# Fitting a minibinder to a sulfur carrier protein

The target, a molybdopterin synthase sulfur carrier subunit from unclassified Chloroflexota, posed a mixed chemical problem. Its strands exposed a hydrophobic patch, bordered by arginines, a lysine, glutamates and a proline-bearing loop. A binder had to cover the greasy surface while accommodating the charges around it.

Target sequence: MSSKVTVKLFASFREIIGNGNLEFPLPENGSLTAGELLAQLVQKYTALGGPARTCRIMINRQYASSNSPLSPGDEVAFIPPVGGGSD

Starting minibinder, 93 residues: DLSFLKSGKIDTKGRSAEEVLNEIFERAEFIVEFVKKDVKKKKLSKKQKEKAENLFDMAQFALENRKNKSPGNLKFFLAMNEQMRADIVYLAQ

Backbone model:
Amino acid sequence: MSSKVTVKLFASFREIIGNGNLEFPLPENGSLTAGELLAQLVQKYTALGGPARTCRIMINRQYASSNSPLSPGDEVAFIPPVGGGSD
Amino acid sequence: DLSFLKSGKIDTKGRSAEEVLNEIFERAEFIVEFVKKDVKKKKLSKKQKEKAENLFDMAQFALENRKNKSPGNLKFFLAMNEQMRADIVYLAQ
């Protein structure tokens, strides 16, 4: 069985991707951080770009950062900033 | 009527993180009921349906976390509360 995490997406992230819940595979011979997962989503859905840079992150119901490592079975939640979301 | 949510920013001044989180979670309870009633009542446009689903998902997530009252979580749920307020404003027009 491949290892994966559950990704929960809210607000504009949910709207852009068209789904509020998805599974994301973890590499077998490496590590992945929350920020790296998000960067891969931005590659597929470029409209995420600006808001993704300043989003808030939770892992397993605890506030986290983009540098936080992911483990198999983790729940990772992303919510964009309110308002314009500009940098 | 959800006008109380539309005008009611959460006041954090002089309050513990636990008190503020509890208020967000209580609001989420009312929001879940609003979405169920509003969706059931009317045929919504595609965009209204999308906003109602966003609102429901956010409120459900807040309720799932109601036992997690760590001060570290406050920033996440304050942001979520503001997103829920924006969706309520859109739906209440």
């Amino acid at each position: 069985m491949s290892s994966k995490v559950t990704v929960k997406l809210f607000a504009s992230f949910r709207e852009i991707i068209g789904n509020g819940n998805l599974e994301f595979p973890l590499p077998e011979n490496g590590s992945l951080t929350a920020g790296e997962l998000l960067a891969q989503l931005v590659q597929k859905y470029t409209a995420l770009g600006g808001p993704a840079r300043t989003c808030r992150i939770m892992i397993n119901r605890q506030y986290a950062s983009s540098n936080s490592p992911l483990s198999p079975g983790d729940e990772v939640a992303f919510i964009p900033p309110v308002g314009g979301g500009s940098d | 009527d959800l006008s109380f949510l539309k005008s009611g920013k959460i006041d954090t001044k002089g309050r513990s993180a636990e008190e503020v989180l509890n208020e967000i979670f209580e609001r989420a309870e009312f929001i879940v009921e609003f979405v169920k009633k509003d969706v059931k009542k009317k045929k919504l446009s595609k965009k209204q349906k999308e906003k109602a689903e966003n609102l429901f998902d956010m409120a459900q997530f807040a309720l799932e976390n109601r036992k997690n009252k760590s001060p570290g979580n406050l920033k996440f749920f304050l942001a979520m509360n503001e997103q829920m307020r924006a969706d309520i404003v859109y739906l209440a027009q």

All structures and binding outcomes here were computed, not measured.

The starting binder met the target with its second and third helices. Its Met58, Phe61, Phe76, Phe77 and Met80 lay on the patch, with polar side chains along the edges. Each mutant carried two substitutions in the incumbent, the best design so far, and was compared with it. Below, target residues are identified as such, and all others belong to the binder.

## The hydrophobic patch and its basic border

The variant with tyrosine in place of Glu64 and aspartate in place of Asn65 was predicted to be a far weaker binder than the incumbent. In helix 2, Glu64 had formed a salt bridge with target Lys8 and a backbone hydrogen bond with target Arg61, which Asn65 also touched. The mutant could not be placed reliably, so the lost charge pairing was only a plausible cause.

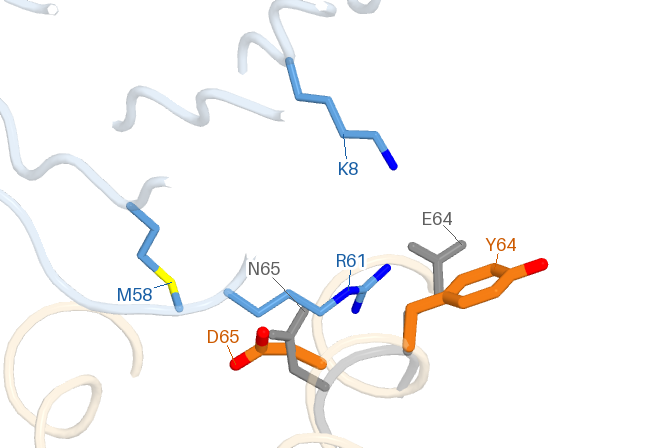
Tyr64 and Asp65 overlaid on the earlier pose near target Lys8 and Arg61, with old side chains gray, new ones orange and target residues blue. Each close-up shows one of several predicted models, with close polar atoms joined by dashes; the description keeps to bonds found in a majority of the models.

The modeled complex suggested that glutamate in place of Phe76, with tyrosine in place of Phe77, greatly loosened binding. From helix 3, Phe76 had spanned target Arg56, Ile57, Met58, Tyr63, Ala77 and Ile79. Glutamate gained a salt bridge to that arginine but gave up the alanine and isoleucines, while Tyr77 still met target Met58. Glu64 also lost its polar contacts. An ion pair was apparently poor compensation for uncovering hydrophobic surface.

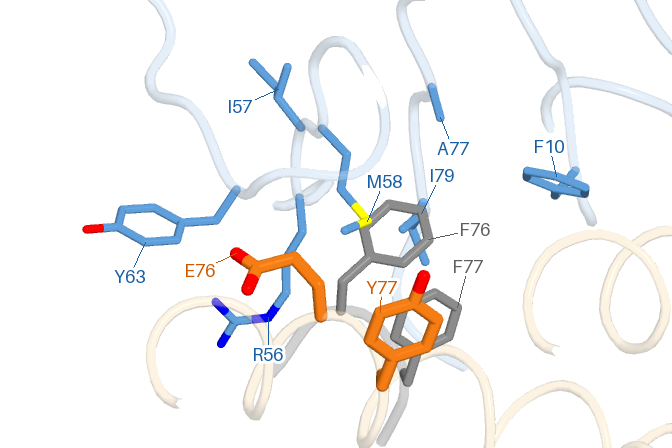
Glu76 and Tyr77 replacing phenylalanines beside target Arg56, Met58, Tyr63 and Ile79.

With isoleucine in place of Phe61 and leucine in place of Ala79, the binder was expected to bind far less tightly. The Phe61 ring had rested on target Lys8, Phe10, Met58 and Ala77, whereas Ala79 had hardly reached the target. No dependable complex emerged. Isoleucine may have lacked the ring's breadth, or leucine may have crowded helix 3 away from the surface.

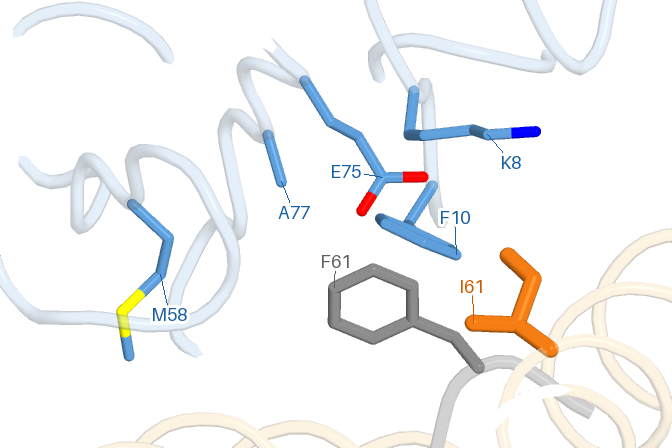
Isoleucine in place of Phe61, near target Lys8, Phe10, Met58 and Ala77.

The mutant with lysine in place of both Phe61 and Glu82 was a far weaker binder in the prediction. Its position on the target was uncertain. Glu82 had leaned on target Val82, but the likelier trouble lay at binder position 61, where burying a charge against the patch would mean stripping away its water.

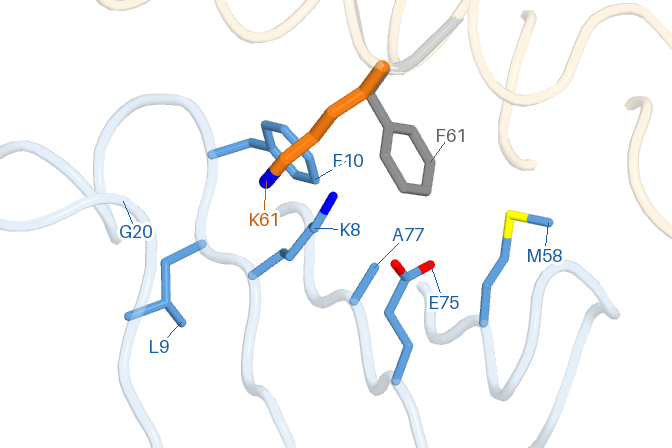
Lysine in place of Phe61, overlaid on the earlier pose near target Lys8, Phe10 and Met58.

Modeling suggested that tryptophan in place of Asn65, with methionine in place of Asn73, loosened binding severely. Asn65 had touched target Arg61, and Asn73 had hydrogen-bonded to the backbone of target Arg61 and Tyr63. Methionine has no amide to reproduce those bonds, which may explain why no convincing arrangement was found.

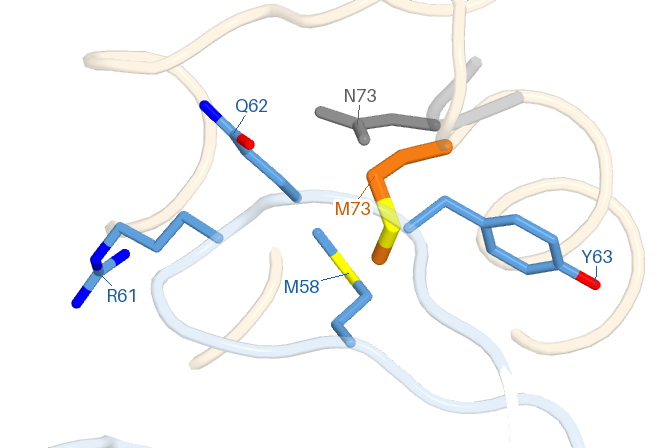
Methionine in place of Asn73, overlaid on the earlier pose near target Met58, Arg61 and Tyr63.

With tryptophan in place of both Glu64 and Asn73, the binder was expected to bind much less tightly. These substitutions removed the acid paired with target Lys8 and the amide bonded to the target backbone. Bulky rings probably suited these polar sites poorly, although the model was too uncertain to show where they went.

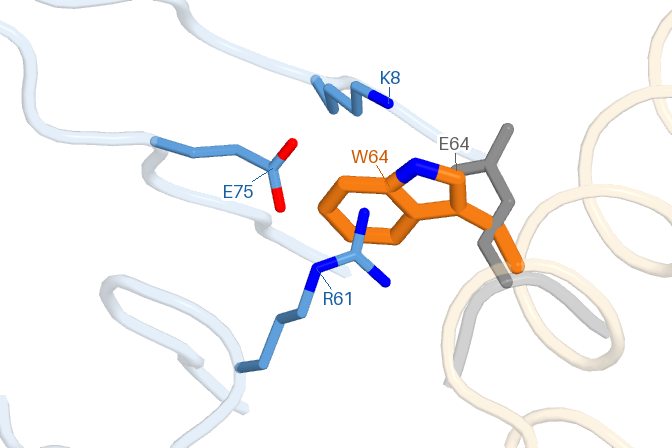
Tryptophan in place of Glu64, overlaid on the earlier pose near target Lys8, Arg61 and Glu75.

## The target's helix and the outer rim

The variant with serine in place of Asn54 and glutamate in place of Asp57 was predicted to be about equivalent to the incumbent. Serine lost the hydrogen bond that Asn54 had made to target Glu15. Glutamate kept the salt bridge to target Arg14, lying against that arginine instead of target Phe10. This stretch of helix 2 seemed tolerant, and the starting design stayed on.

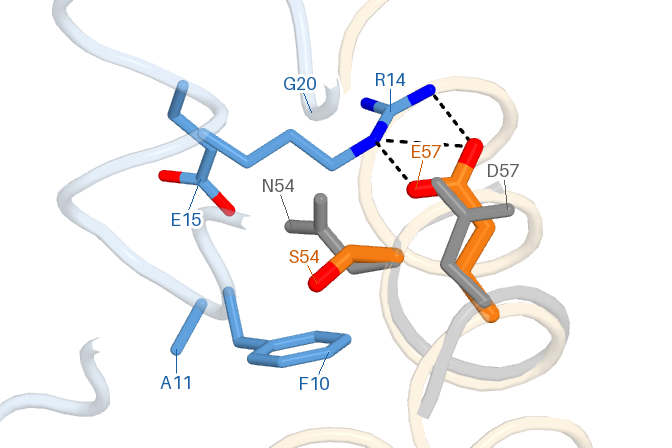
Ser54 and Glu57 replacing Asn54 and Asp57 near target Phe10, Arg14 and Glu15.

The modeled complex suggested that glutamine in place of Glu53, with tryptophan in place of Asn68, tightened binding. Gln53 rested against target Arg14 without the former salt bridge. In a binder loop, Trp68 lay against target Arg61, which asparagine had only grazed, while Glu64 and Asn65 let go of that arginine. An indole suits arginine's flat, cationic end and may have supplied the gain, though neither substitution was tested alone. Both were carried forward in the new incumbent.

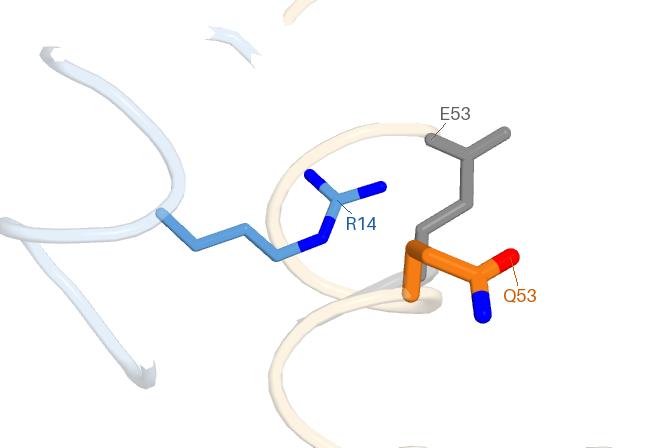
Glutamine in place of Glu53, beside target Arg14.

With methionine in place of Asn54 and aspartate in place of Glu82, the binder was expected to bind far less tightly. It adopted a different pose: Met54 met target Arg56 and Tyr63 rather than target Glu15, and Asp82 had no lasting partner. A new hydrophobic side chain on the polar rim may have encouraged a competing orientation.

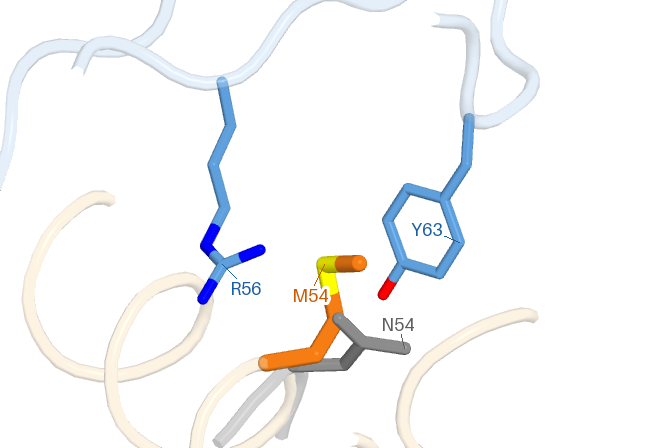
Methionine in place of Asn54 near target Arg56 and Tyr63, with the old binder overlaid on the new pose.

The mutant with glutamate in place of Asp57 and asparagine in place of Gln83 was computed to be a roughly equivalent binder. Glu57 again paired with target Arg14. Asn83 preserved the packing against target Ala11, Ile79 and Val82 and the hydrogen bond to the backbone of target Pro80, though not that to target Pro81. Keeping each functional group seemed to matter more than its exact reach. Neither substitution was retained.

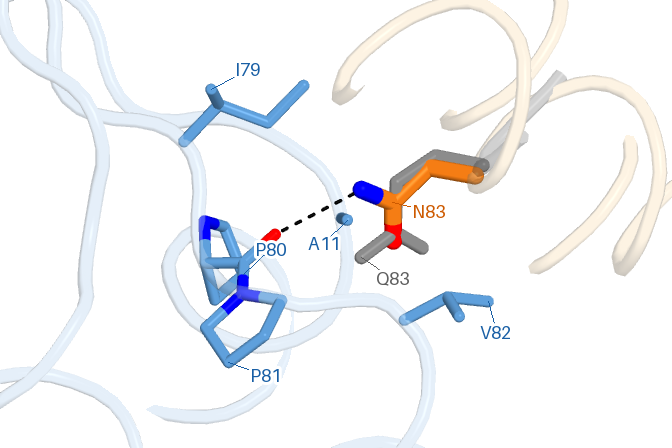
Asparagine in place of Gln83, near target Ala11, Ile79, Pro80, Pro81 and Val82.

## Around target Tyr63 and the strands

Modeling indicated that phenylalanine in place of Gly72, with glutamine in place of Lys75, loosened binding. The added ring only skimmed target Tyr63, as glycine had, and glutamine largely gave up the lysine's packing against that tyrosine. Phe61 also lost touch with target Lys8. The extra bulk apparently bought nothing to offset these losses.

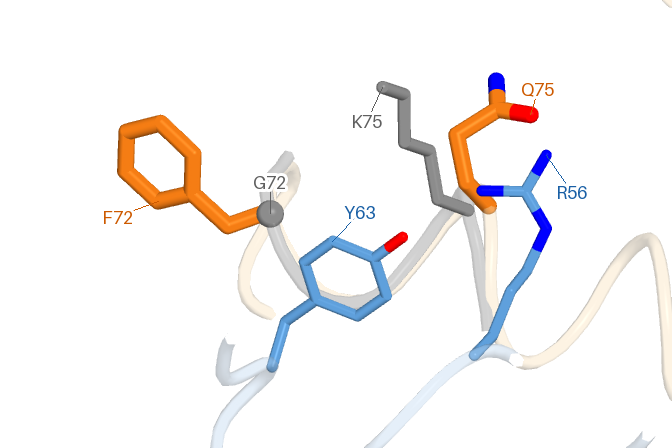
Phe72 and Gln75 replacing Gly72 and Lys75 near target Arg56 and Tyr63.

With asparagine in place of Lys51 and threonine in place of Phe76, much weaker binding was expected. Lys51 had formed a salt bridge with target Glu15, and Phe76 had covered much of the patch. The mutant found no well-defined seat, plausibly because a small, partly polar threonine could not fill the space left by the ring.

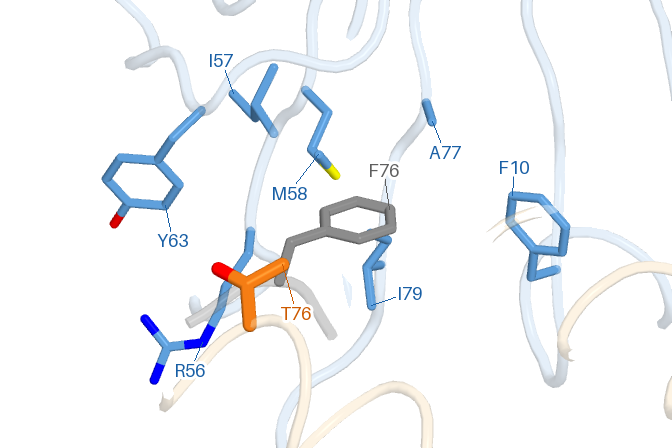
Threonine in place of Phe76, near target Arg56, Met58, Tyr63 and Ile79.

The variant with tryptophan in place of Glu64 and glutamine in place of Asn73 was predicted to be a far weaker binder. Tryptophan again removed the charge facing target Lys8. Glutamine kept an amide, but its extra methylene could have misaligned it with the target backbone. Without a trustworthy complex, these explanations could not be separated.

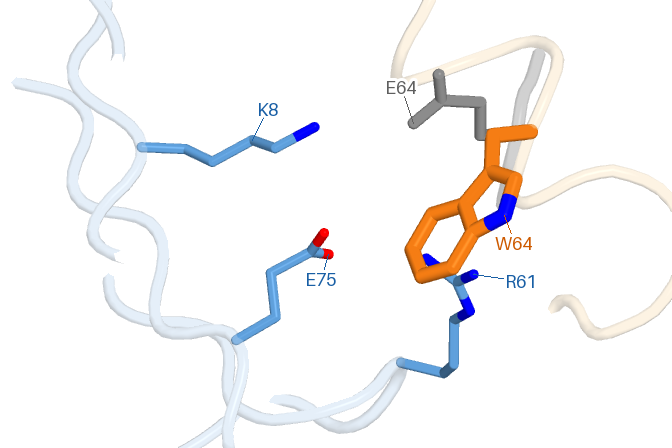
Tryptophan in place of Glu64, superimposed on the earlier pose beside target Lys8, Arg61 and Glu75.

The computation suggested that glycine in place of Phe61, with glutamine in place of Lys75, sharply loosened binding. Glycine left nothing to cover target Phe10 and Ala77, could have destabilized helix 2, and came with an unresolved binding mode. Gln75 had already appeared in a mutant with a milder loss, which pointed toward the missing ring as the main cause.

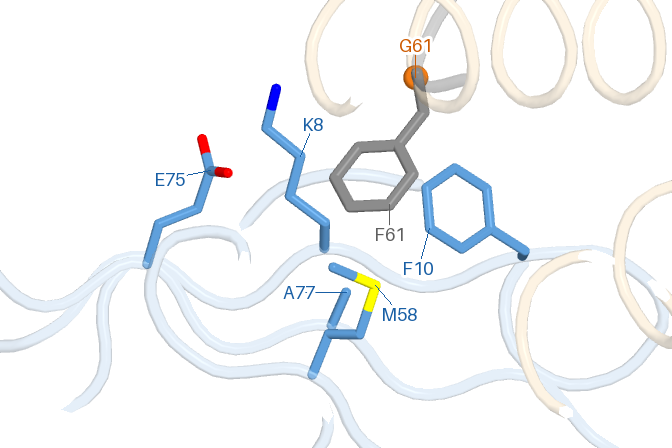
Glycine in place of Phe61, overlaid on the earlier pose near target Lys8, Phe10 and Ala77.

With leucine in place of Glu64 and valine in place of Phe76, the binder was expected to bind far less tightly. It could not be positioned with any certainty. Leucine could not pair with target Lys8, and valine, although hydrophobic, was probably too short to stretch from target Tyr63 to target Ile79 as phenylalanine had.

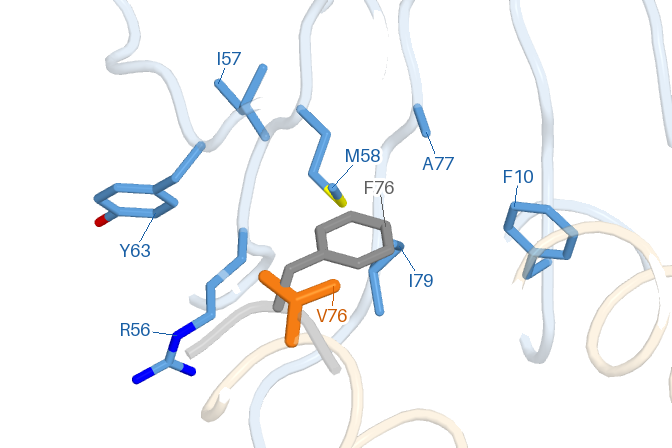
Valine in place of Phe76, near target Met58, Tyr63, Ala77 and Ile79.

## Along binder helix 3 to the target's proline loop

The mutant with valine in place of Ala79 and aspartate in place of Glu82 was predicted to be a stronger binder than the incumbent. Where alanine had made only glancing contact, valine settled against target Arg56, Ile79 and Pro81, while the shorter Asp82 drew back from target Val82. Elsewhere, Lys51 lost its salt bridge, and Asn54 moved its hydrogen bond from target Glu15 to the backbone of target Ala11.

Filling a small gap with valine was the likeliest benefit, though it was not isolated, and both substitutions entered the incumbent. The presence of Asp82 here also suggested that Met54 had driven the earlier change of pose.

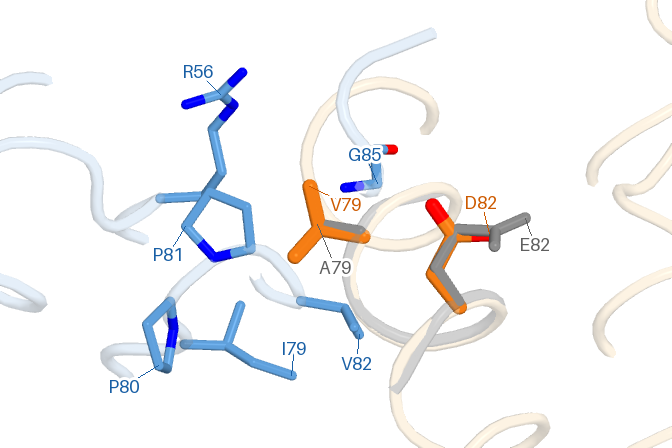
Val79 and Asp82 replacing Ala79 and Glu82 near target Arg56, Ile79, Pro81 and Val82.

Modeling suggested that glutamine in place of Trp68, with glutamate in place of Phe76, greatly loosened binding. One substitution took the indole away from target Arg61, and the other put a charge over the hydrophobic patch. No credible pose resulted, and the loss agreed with the earlier mutant that carried Glu76.

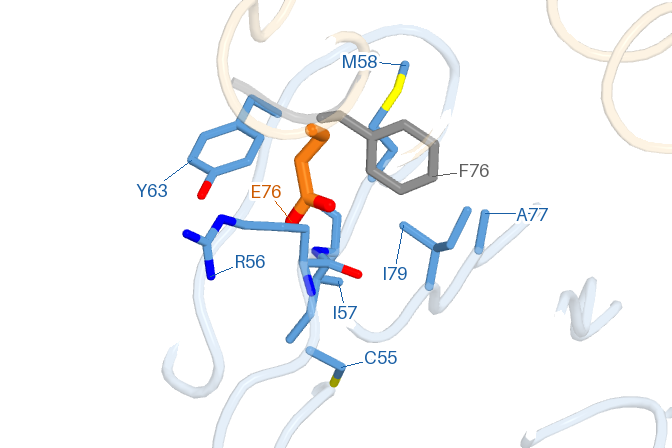
Glutamate in place of Phe76, overlaid on the earlier pose near target Arg56, Met58, Tyr63 and Ile79.

With glutamine in place of Asn73 and valine in place of Gln83, the binder was expected to bind much less tightly. Gln73 still bonded to the backbone of target Arg61 but no longer to that of target Tyr63. Val83 kept the packing against target Ala11, Ile79 and Val82 but could not bond to target Pro80. Since the packing survived, the lost hydrogen bonds were the more probable cause.

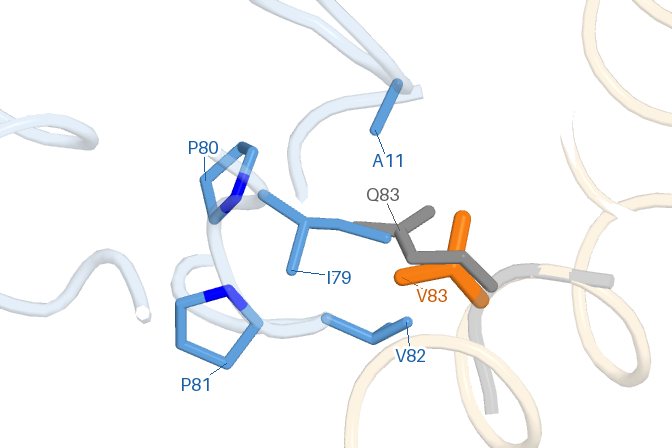
Valine in place of Gln83, near target Ala11, Ile79, Pro80 and Val82.

## The interface as a whole

The best design combined Gln53, Trp68, Val79 and Asp82. It was predicted to bind far better than the start, with a confidently modeled interface.

Final sequence: DLSFLKSGKIDTKGRSAEEVLNEIFERAEFIVEFVKKDVKKKKLSKKQKEKAQNLFDMAQFALENRKWKSPGNLKFFLVMNDQMRADIVYLAQ

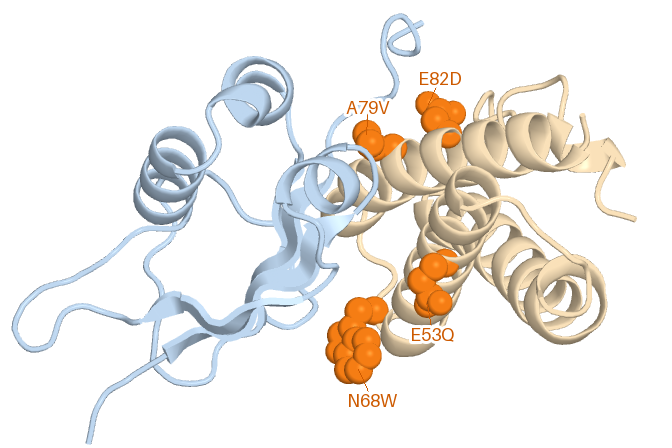
The final complex, with the target pale blue, the binder pale orange and side chains that differ from the start as orange spheres.

The predictions favored an aromatic center: Phe61 over target Phe10, Met58 and Ala77, and Phe76 between target Tyr63 and Ile79, supported by binder Met58, Phe77 and Met80. Beside it they favored amides able to reach the target backbone, namely asparagine at binder position 73 and glutamine or asparagine at 83. At the rim, the preferred design kept an acid at 57 for target Arg14 and Lys75 against target Tyr63, and added a tryptophan against target Arg61 and a compact valine beside target Pro81.

The predictions disfavored shrinking or charging either central phenylalanine, removing or misaligning the backbone-binding amides, and putting large hydrophobic groups at binder positions 54 or 64. Because substitutions always came in pairs, these preferences remained inferences. Overall, the modeled site favored a binder that kept its central rings and backbone hydrogen bonds while adding packing where a short side chain had almost reached the target.